Side-chain changes in a nanobody against a CsgH-like protein

The starting design is a 116-residue nanobody (VHH), modelled with its three CDR loops against the strands and an adjoining loop of a CsgH-like domain-containing protein from Noviherbaspirillum. All structures here are computed, and every effect on binding is a judgement drawn from a predicted interface rather than a measurement.

Target sequence: MVADADLQVWLDSTPGGGQMVMVPYVKSVNDVRLGFRMDVLQQAGAGTSRISQQGQITALAARPTRLGQVTVSVQPDANCKVELTLKRDGQGESTYRFDCTGKPAPVT

Starting nanobody: QVQLQESGGGLVQPGGSLRLSCAASGDIRSIALNGWYRQSPGKQRELVATIFRSGRTYHVYSVKGRFTISRENAKNAWYLQMNSLKPEDTGVYYCHAELFSFGDSWGQGTQVTVSS

Predicted starting complex, target first:
């Protein structure tokens, strides 16, 4: 779970059948309209794959709200990362990073 | 489509316990999360608890510590254990599934009445 003053953000990640299903969630203190972009990057050897999903959603106060879904094939030697960008009206973007198992990753 | 069937409601004294059950059938792979909602007289339907695919849970403040959501994936079922029941918990309880298509599936509702 990654949080700031008024948002909690997490990646709900579930392995199974050689795949990883990744679902980002947000919980907001207040009702808020959010733009989002989810980028999933897998790097193995010399190859890189990237899947992007974006949209807009209204998050109701105190209710977990699903932002989308991405499914990828598990590659045992791959570096797999997720970057979630959220934008609130009248404010800048916030970026949240996870590995594909849902653990927060360092900002670098 | 996903179909949901609740059971386990009833009449109970304050301080008592009930366990609600929800069984799912149909395209169960389409379910992104499982939950329970309730509707008290004169109020809108409100979230009670959620369990996510990973097993992470969320309970609203008014029930935290008294109610516990759980899931049995092998039976396509989830549950709400309700302890230390209060008269304000009275209402119709609905099991809920949010689908990956952003649709919702609801059970028919089961009455829970807490009164002395």
């Amino acid at each position: 779970m990654v949080a700031d003053a008024d948002l909690q953000v997490w990646l709900d990640s579930t392995p199974g059948g050689g795949q990883m299903v990744m679902v980002p969630y947000v919980k907001s203190v207040n009702d808020v309209r959010l733009g989002f972009r989810m980028d999933v990057l897998q790097q193995a050897g010399a190859g890189t794959s990237r899947i992007s999903q974006q949209g807009q959603i209204t998050a109701l106060a105190a209710r977990p709200t699903r932002l989308g879904q991405v499914t990828v094939s598990v590659q045992p030697d791959a570096n797999c990362k997720v970057e979630l960008t959220l934008k609130r009206d009248g404010q800048g973007e916030s970026t949240y990073r996870f590995d594909c198992t849902g653990k927060p990753a360092p900002v670098t | 489509q996903v179909q949901l069937q609740e059971s386990g409601g009833g009449l109970v004294q304050p301080g008592g316990s009930l366990r609600l059950s929800c069984a799912a059938s149909g395209d169960i792979r389409s379910i992104a999360l499982n939950g329970w909602y309730r509707q008290s007289p004169g109020k809108q339907r409100e979230l009670v608890a959620t369990i996510f695919r990973s097993g992470r849970t969320y309970h609203v403040y008014s029930v935290k510590g008294r109610f516990t959501i759980s899931r049995e994936n092998a039976k396509n079922a989830w549950y709400l254990q309700m302890n230390s029941l209060k008269p304000e918990d009275t209402g119709v309880y609905y099991c809920h599934a949010e689908l990956f298509s952003f649709g919702d599936s609801w059970g028919q509702g089961t009455q829970v009445t807490v009164s002395s």

Numbering runs sequentially along each chain, with no antibody scheme applied. In CDR2, the binder's F52 lies against target W10, Y25 and P64, while R53 and S54 hydrogen-bond to target D12. Binder R56 touches target M1 and W10, and Y58 reaches target K27, A62 and P64. In CDR1, A32 meets target R66 and L33 meets target Y25. CDR3 gathers around the same R66 with E98, L99, F100 and F102, and F100 also touches target V21 and Q69.

Each step makes substitutions in the incumbent, the best design so far, and is compared with it. All substitutions are in the binder.

The first step is F102→D in CDR3, and predicted affinity rises sharply. The phenylalanine lay against target R66, whereas the aspartate holds no steady contact. Binder F100 picks up target V23 but loses its backbone hydrogen bond to R66, and binder R56 leaves target M1. These contacts do not explain so large a gain, though a polar group may suit a spot near an arginine better than a bare hydrocarbon ring. D102 is carried forward.

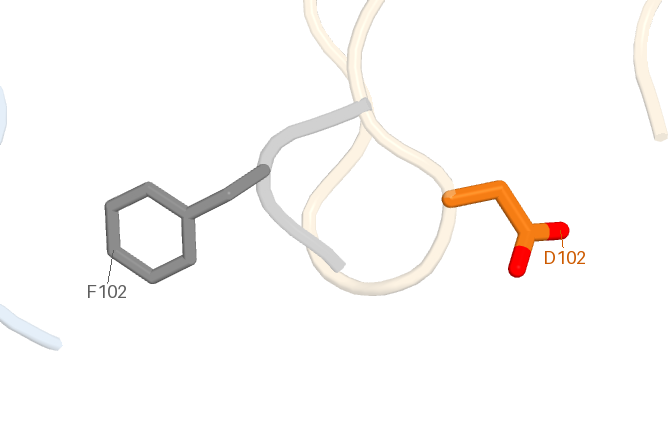
F102→D with the old binder laid onto the new pose, the old side chain gray and the new one orange; target residues, blue in these close-ups, are too distant to be drawn here. Only one of the repeated predictions is pictured each time, with dashes for its possible hydrogen bonds; the description keeps to bonds found in a majority of the models.

Next come F52→M and Y58→I in CDR2, which leave predicted affinity about level. Methionine keeps target W10 and Y25 and trades P64 for D12. Isoleucine keeps target K27 and adds W10, but gives up P64 and the tyrosine's hydrogen bond to the A62 backbone. Elsewhere, binder D104 gains a salt bridge to target R63, and R53 loses its backbone bond to target D12. Gains and losses may cancel, and the incumbent stays.

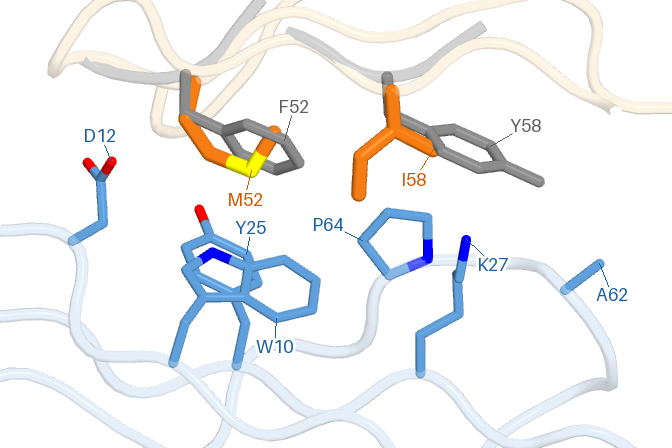
F52→M and Y58→I beside target W10, D12, Y25, K27, A62 and P64.

With A32→L in CDR1 and Y58→D in CDR2, predicted affinity rises. The alanine had only grazed target Y25 and R66 in the incumbent, and the longer leucine rests against R66. The aspartate gives up the bond to target A62, stays against K27 and P64, and forms a salt bridge with K27. Binder R53 settles against target T14, while F100 leaves V23. Better filling and charge pairing are both plausible causes, and this step cannot separate them. Both substitutions are kept.

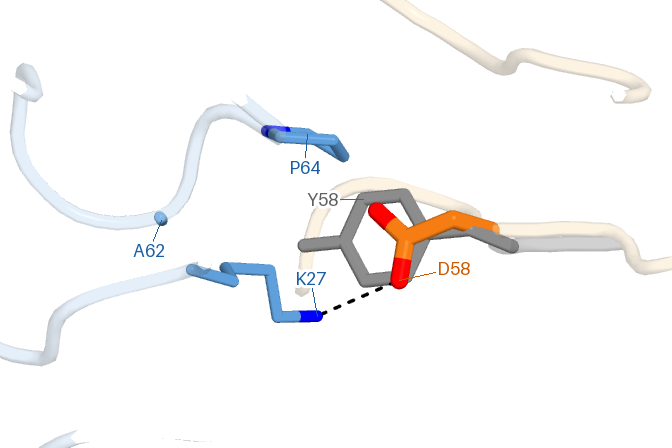
Y58→D with target K27, A62 and P64.

R53→K and S54→T, at neighbouring CDR2 positions, bring a steep fall in predicted affinity. In the incumbent, R53 lies along target T14 and hydrogen-bonds to it, and both binder residues bond to target D12. The variant cannot be placed reliably, so its contacts are unknown. Lysine keeps the charge but lacks arginine's flat, hydrogen-bonding guanidinium group, and threonine adds a branch near the backbone. Either could upset the fit.

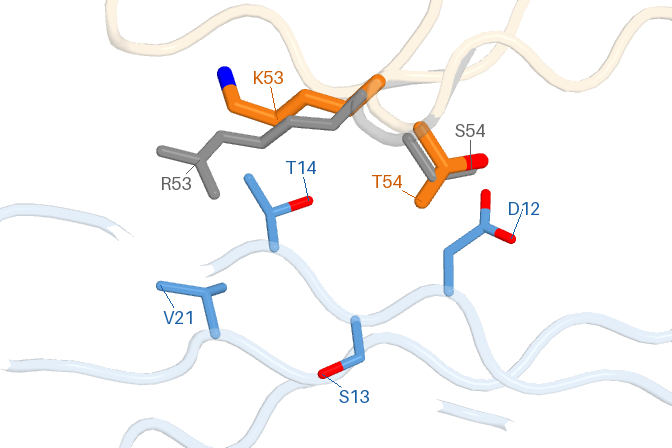
R53→K and S54→T near target D12, S13, T14 and V21.

The following step pairs R53→S with F100→R in CDR3, and predicted affinity falls heavily. Serine keeps the backbone bond to target D12 but loses T14. Where the phenylalanine rested on target V21 and Q69, the new arginine only brushes them and R66. A positive charge seems poorly suited to a spot between a valine and another arginine, but both sites lose contact, so the blame is unassigned.

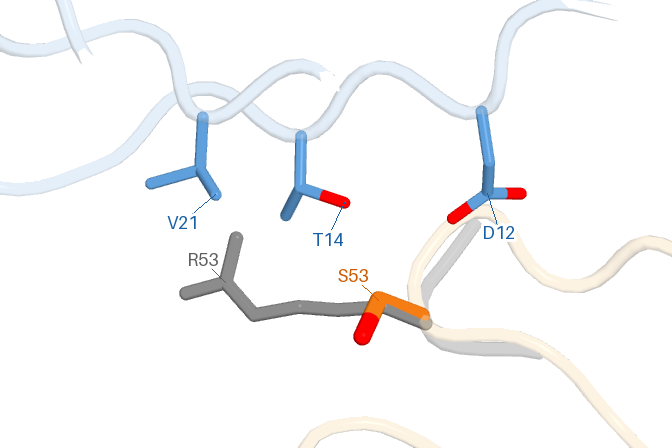
R53→S with target D12, T14 and V21.

Combining R53→F with E98→M in CDR3 also makes predicted affinity fall a long way. No dependable pose emerges. Neither hydrophobic side chain can do the polar work of the one it replaces: the hydrogen bond from R53 to target T14, or the salt bridge from E98 to target R66.

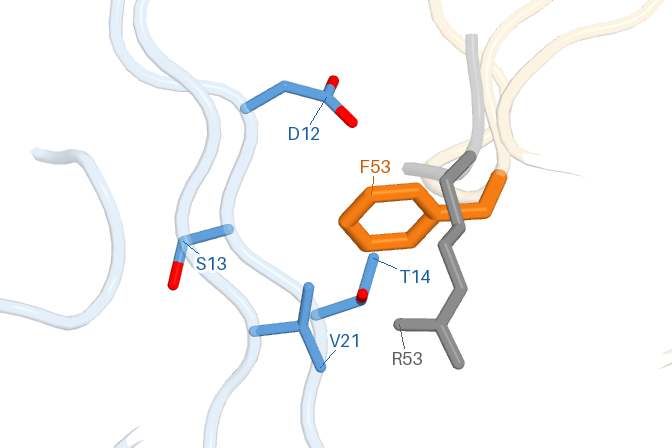
R53→F, with the variant laid onto the incumbent's pose, near target D12, S13, T14 and V21.

R53→S is then made alone, and predicted affinity falls sharply. The serine retains the backbone bond to target D12 and still touches T14, but the hydrogen bond to T14 is gone. This suggests that the arginine side chain matters in its own right, through its reach, its bonding or its charge near the acidic D12. It also means the earlier fall with F100→R says little about position 100.

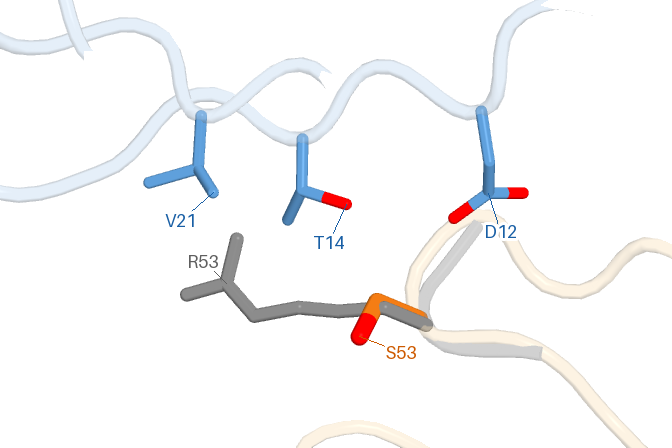
R53→S as a single substitution, with target D12, T14 and V21.

For F52→Q, another single change in CDR2, the result is a large fall in predicted affinity. Glutamine stays against target W10 and Y25, hydrogen-bonds to W10 and touches D12, but loses P64. Binder D58 no longer lies against target K27. New contacts from binder L32 to target V23, and from E98 to target Y25 and R66, do not compensate. The aromatic patch probably prefers a nonpolar partner, which would fit methionine being tolerated in the earlier pair.

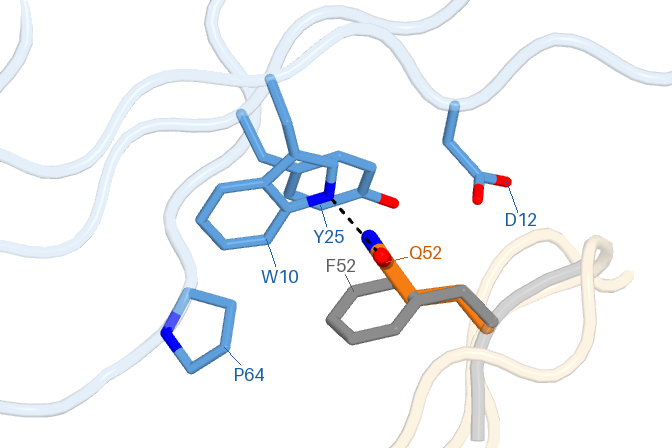
F52→Q among target W10, D12, Y25 and P64.

When R53→Y is joined by D58→I, predicted affinity falls far below the incumbent's. The model offers no trustworthy arrangement to inspect. The pair removes both the arginine that bonded to target T14 and the charge that paired with target K27. Isoleucine at 58 appeared earlier in a neutral pair, so position 53 is the likelier cause.

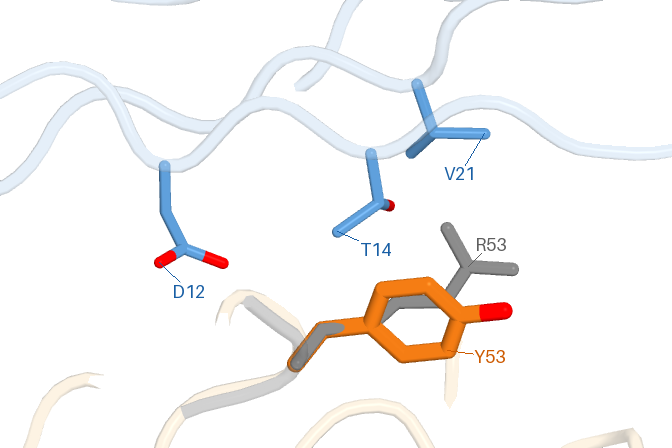
R53→Y, with the variant laid onto the incumbent's pose, near target D12, T14 and V21.

The next step makes F52→L, R53→I and R56→H together, and predicted affinity falls steeply. The binding mode is again too uncertain to read. Binder F52 and R56 both covered target W10, and R53 held T14, so much of the CDR2 surface is exchanged for shorter side chains at once. No single substitution can be singled out.

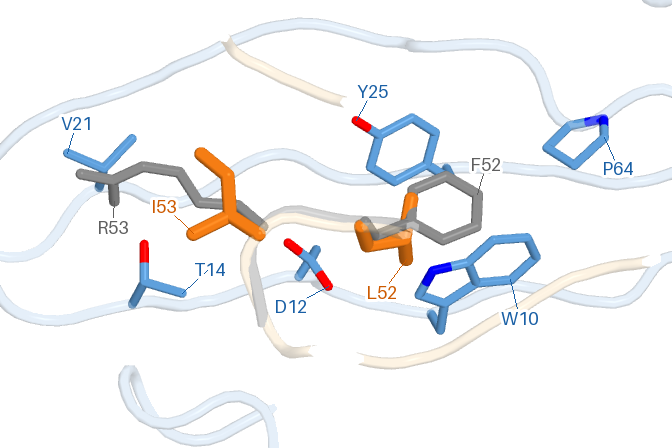
F52→L and R53→I, with the variant laid onto the incumbent's pose, near target W10, D12, T14, V21, Y25 and P64.

F52→Y and D102→E are chemically modest substitutions, and predicted affinity falls. Tyrosine keeps the ring's contacts with target W10, Y25 and P64 and adds D12. However, binder R53 loses its hydrogen bonds to target D12 and T14, and D58 stops lying against target K27. D102 has a salt bridge to target R66 in the current incumbent, while the longer glutamate finds no steady partner. The added hydroxyl may shift CDR2, or the lost bridge may be responsible.

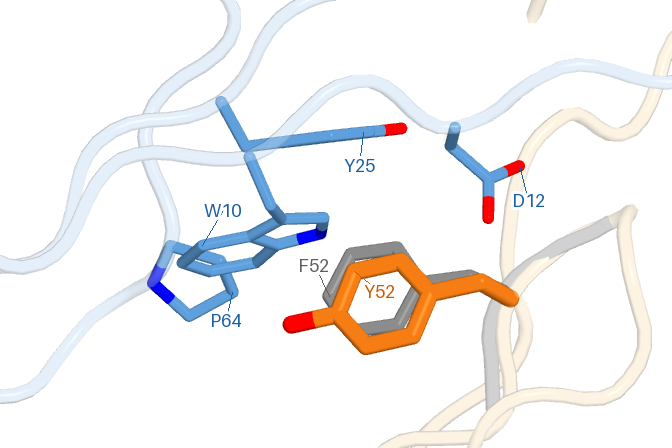
F52→Y with target W10, D12, Y25 and P64.

L99→M in CDR3 leaves predicted affinity essentially unchanged. Both residues hydrogen-bond to target R66 through the backbone, which presumably explains why a similar side chain serves equally well. The incumbent keeps its leucine.

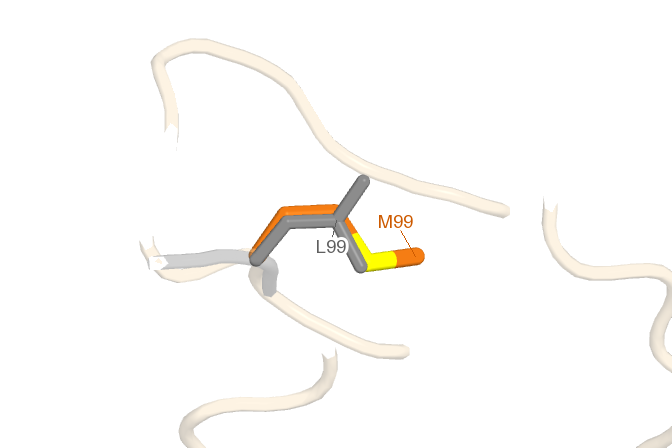
L99→M, with no target residue near enough to be drawn.

L33→V in CDR1, together with R53→L and R56→M, produces a large fall in predicted affinity. The shorter valine hardly reaches target Y25. Leucine at 53 keeps the backbone bond to target D12 and lies against T14 and V21, but has no hydrogen bond to T14. Methionine still covers target W10, and binder S54 gains a backbone bond to T14. Nonpolar contact does not appear to replace what R53 supplies, though the other substitutions may add to the loss.

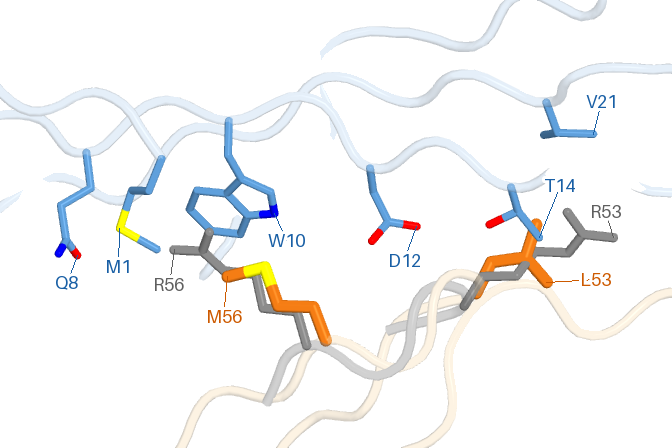
R53→L and R56→M near target M1, Q8, W10, D12, T14 and V21.

With R56→Y alone in CDR2, predicted affinity falls. Tyrosine touches target W10 as the arginine did and adds M1, so the contacts do not account for the result. One possibility is that arginine's positive charge suits the tryptophan ring and nearby acidic residues better than a neutral ring does.

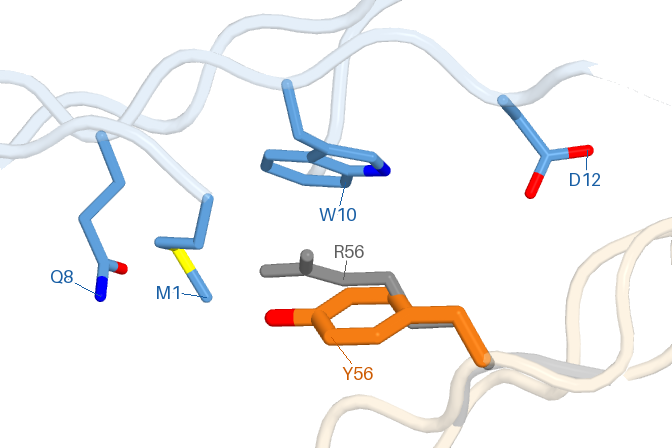
R56→Y with target M1, Q8, W10 and D12.

S54→A in CDR2 is combined with F100→W and D102→Y in CDR3, and predicted affinity rises. Alanine loses the serine's side-chain bond to target D12 but keeps the backbone one. Tryptophan retains target V21 and Q69, extends to V70, and makes backbone hydrogen bonds to R66 and Q69. Tyrosine exchanges the salt bridge for close contact with target R66 and Q69, plus a hydrogen bond to Q69. Binder L32 also gains target V23, and E98 lies more closely against R66.

The larger rings probably cover this region more fully, and tyrosine offers a polar group that the original F102 lacked. No substitution is isolated, so the credit belongs to the set, and all three enter the incumbent.

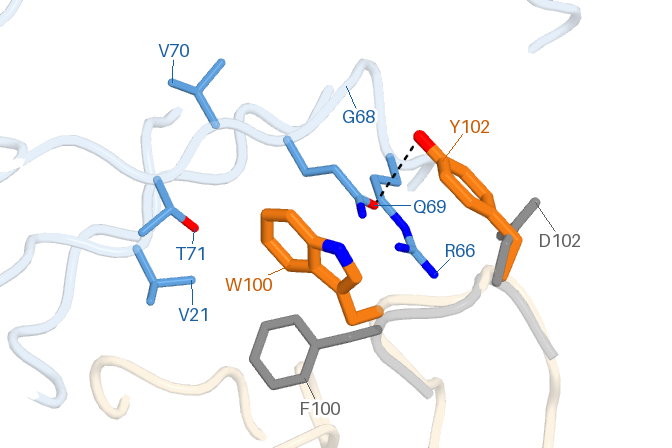
F100→W and D102→Y with target V21, R66, G68, Q69, V70 and T71.

E98→P in CDR3 causes predicted affinity to fall drastically. The glutamate lay against target R66 and formed a salt bridge with it, and the variant has no reliable placement. Proline removes the charge and also constrains the backbone beside L99, so a distorted loop is as plausible a cause as the missing bridge.

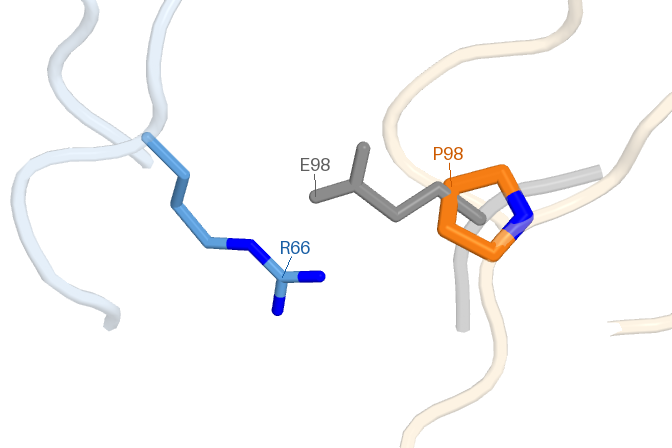
E98→P, with the variant laid onto the incumbent's pose, beside target R66.

After R56→W, E98→Q and W100→V, predicted affinity falls by a wide margin. Tryptophan at 56 still meets target W10. Glutamine touches target R66 and hydrogen-bonds to it and Y25, but cannot form a salt bridge. Valine keeps only the backbone bond to target Q69, losing the bond to R66 and the ring's cover of V21, Q69 and V70. Binder Y102 also loses its hydrogen bond to Q69. Reduced bulk and lost charge pairing may both contribute.

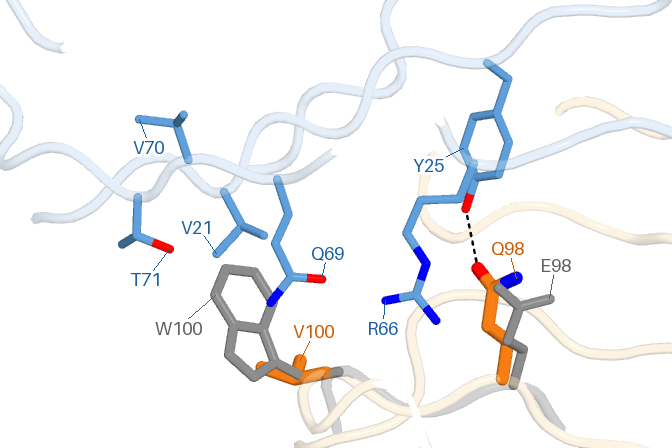
E98→Q and W100→V with target V21, Y25, R66, Q69, V70 and T71.

The best design overall differs from the start by A32→L, S54→A, Y58→D, F100→W and F102→Y. Its predicted affinity is far higher, and its interface is modelled with confidence.

Final nanobody: QVQLQESGGGLVQPGGSLRLSCAASGDIRSILLNGWYRQSPGKQRELVATIFRAGRTDHVYSVKGRFTISRENAKNAWYLQMNSLKPEDTGVYYCHAELWSYGDSWGQGTQVTVSS

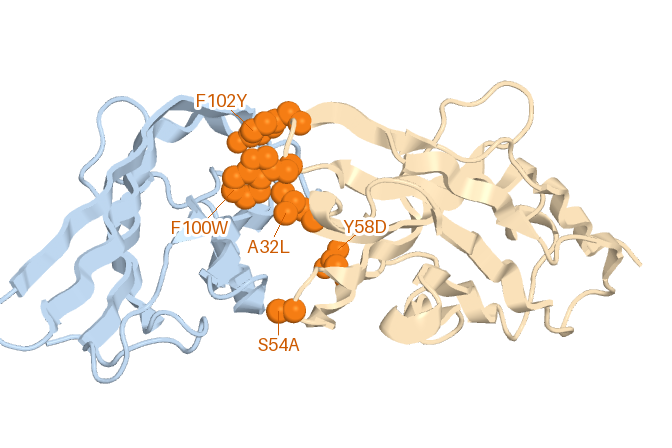
The final complex, with the target pale blue, the binder pale orange and the side chains that differ from the start as orange spheres.

Along the target's strands, the predictions favor arginine at binder position 53, hydrogen-bonded to target T14. Every variant lacking it fares far worse, although only serine is tested alone. Position 52 favors a nonpolar side chain, such as phenylalanine, against target W10, Y25 and P64, and position 56 favors arginine over tyrosine beside W10. Position 54 can be as small as alanine, with its backbone bonding to target D12. Aspartate at 58 complements target K27, and leucines at 32 and 33 cover target V23, R66 and Y25.

Around target R66 and Q69, the predictions favor glutamate at 98, a backbone bond from 99, a large aromatic at 100 and a side chain with a polar group at 102, where tyrosine serves in the best design. The support for 32, 54, 58, W100 and Y102 comes from combined substitutions. The changes to avoid are replacing R53, putting glutamine at 52, tyrosine at 56 or proline at 98 and, less certainly, neutralising E98 or shrinking W100.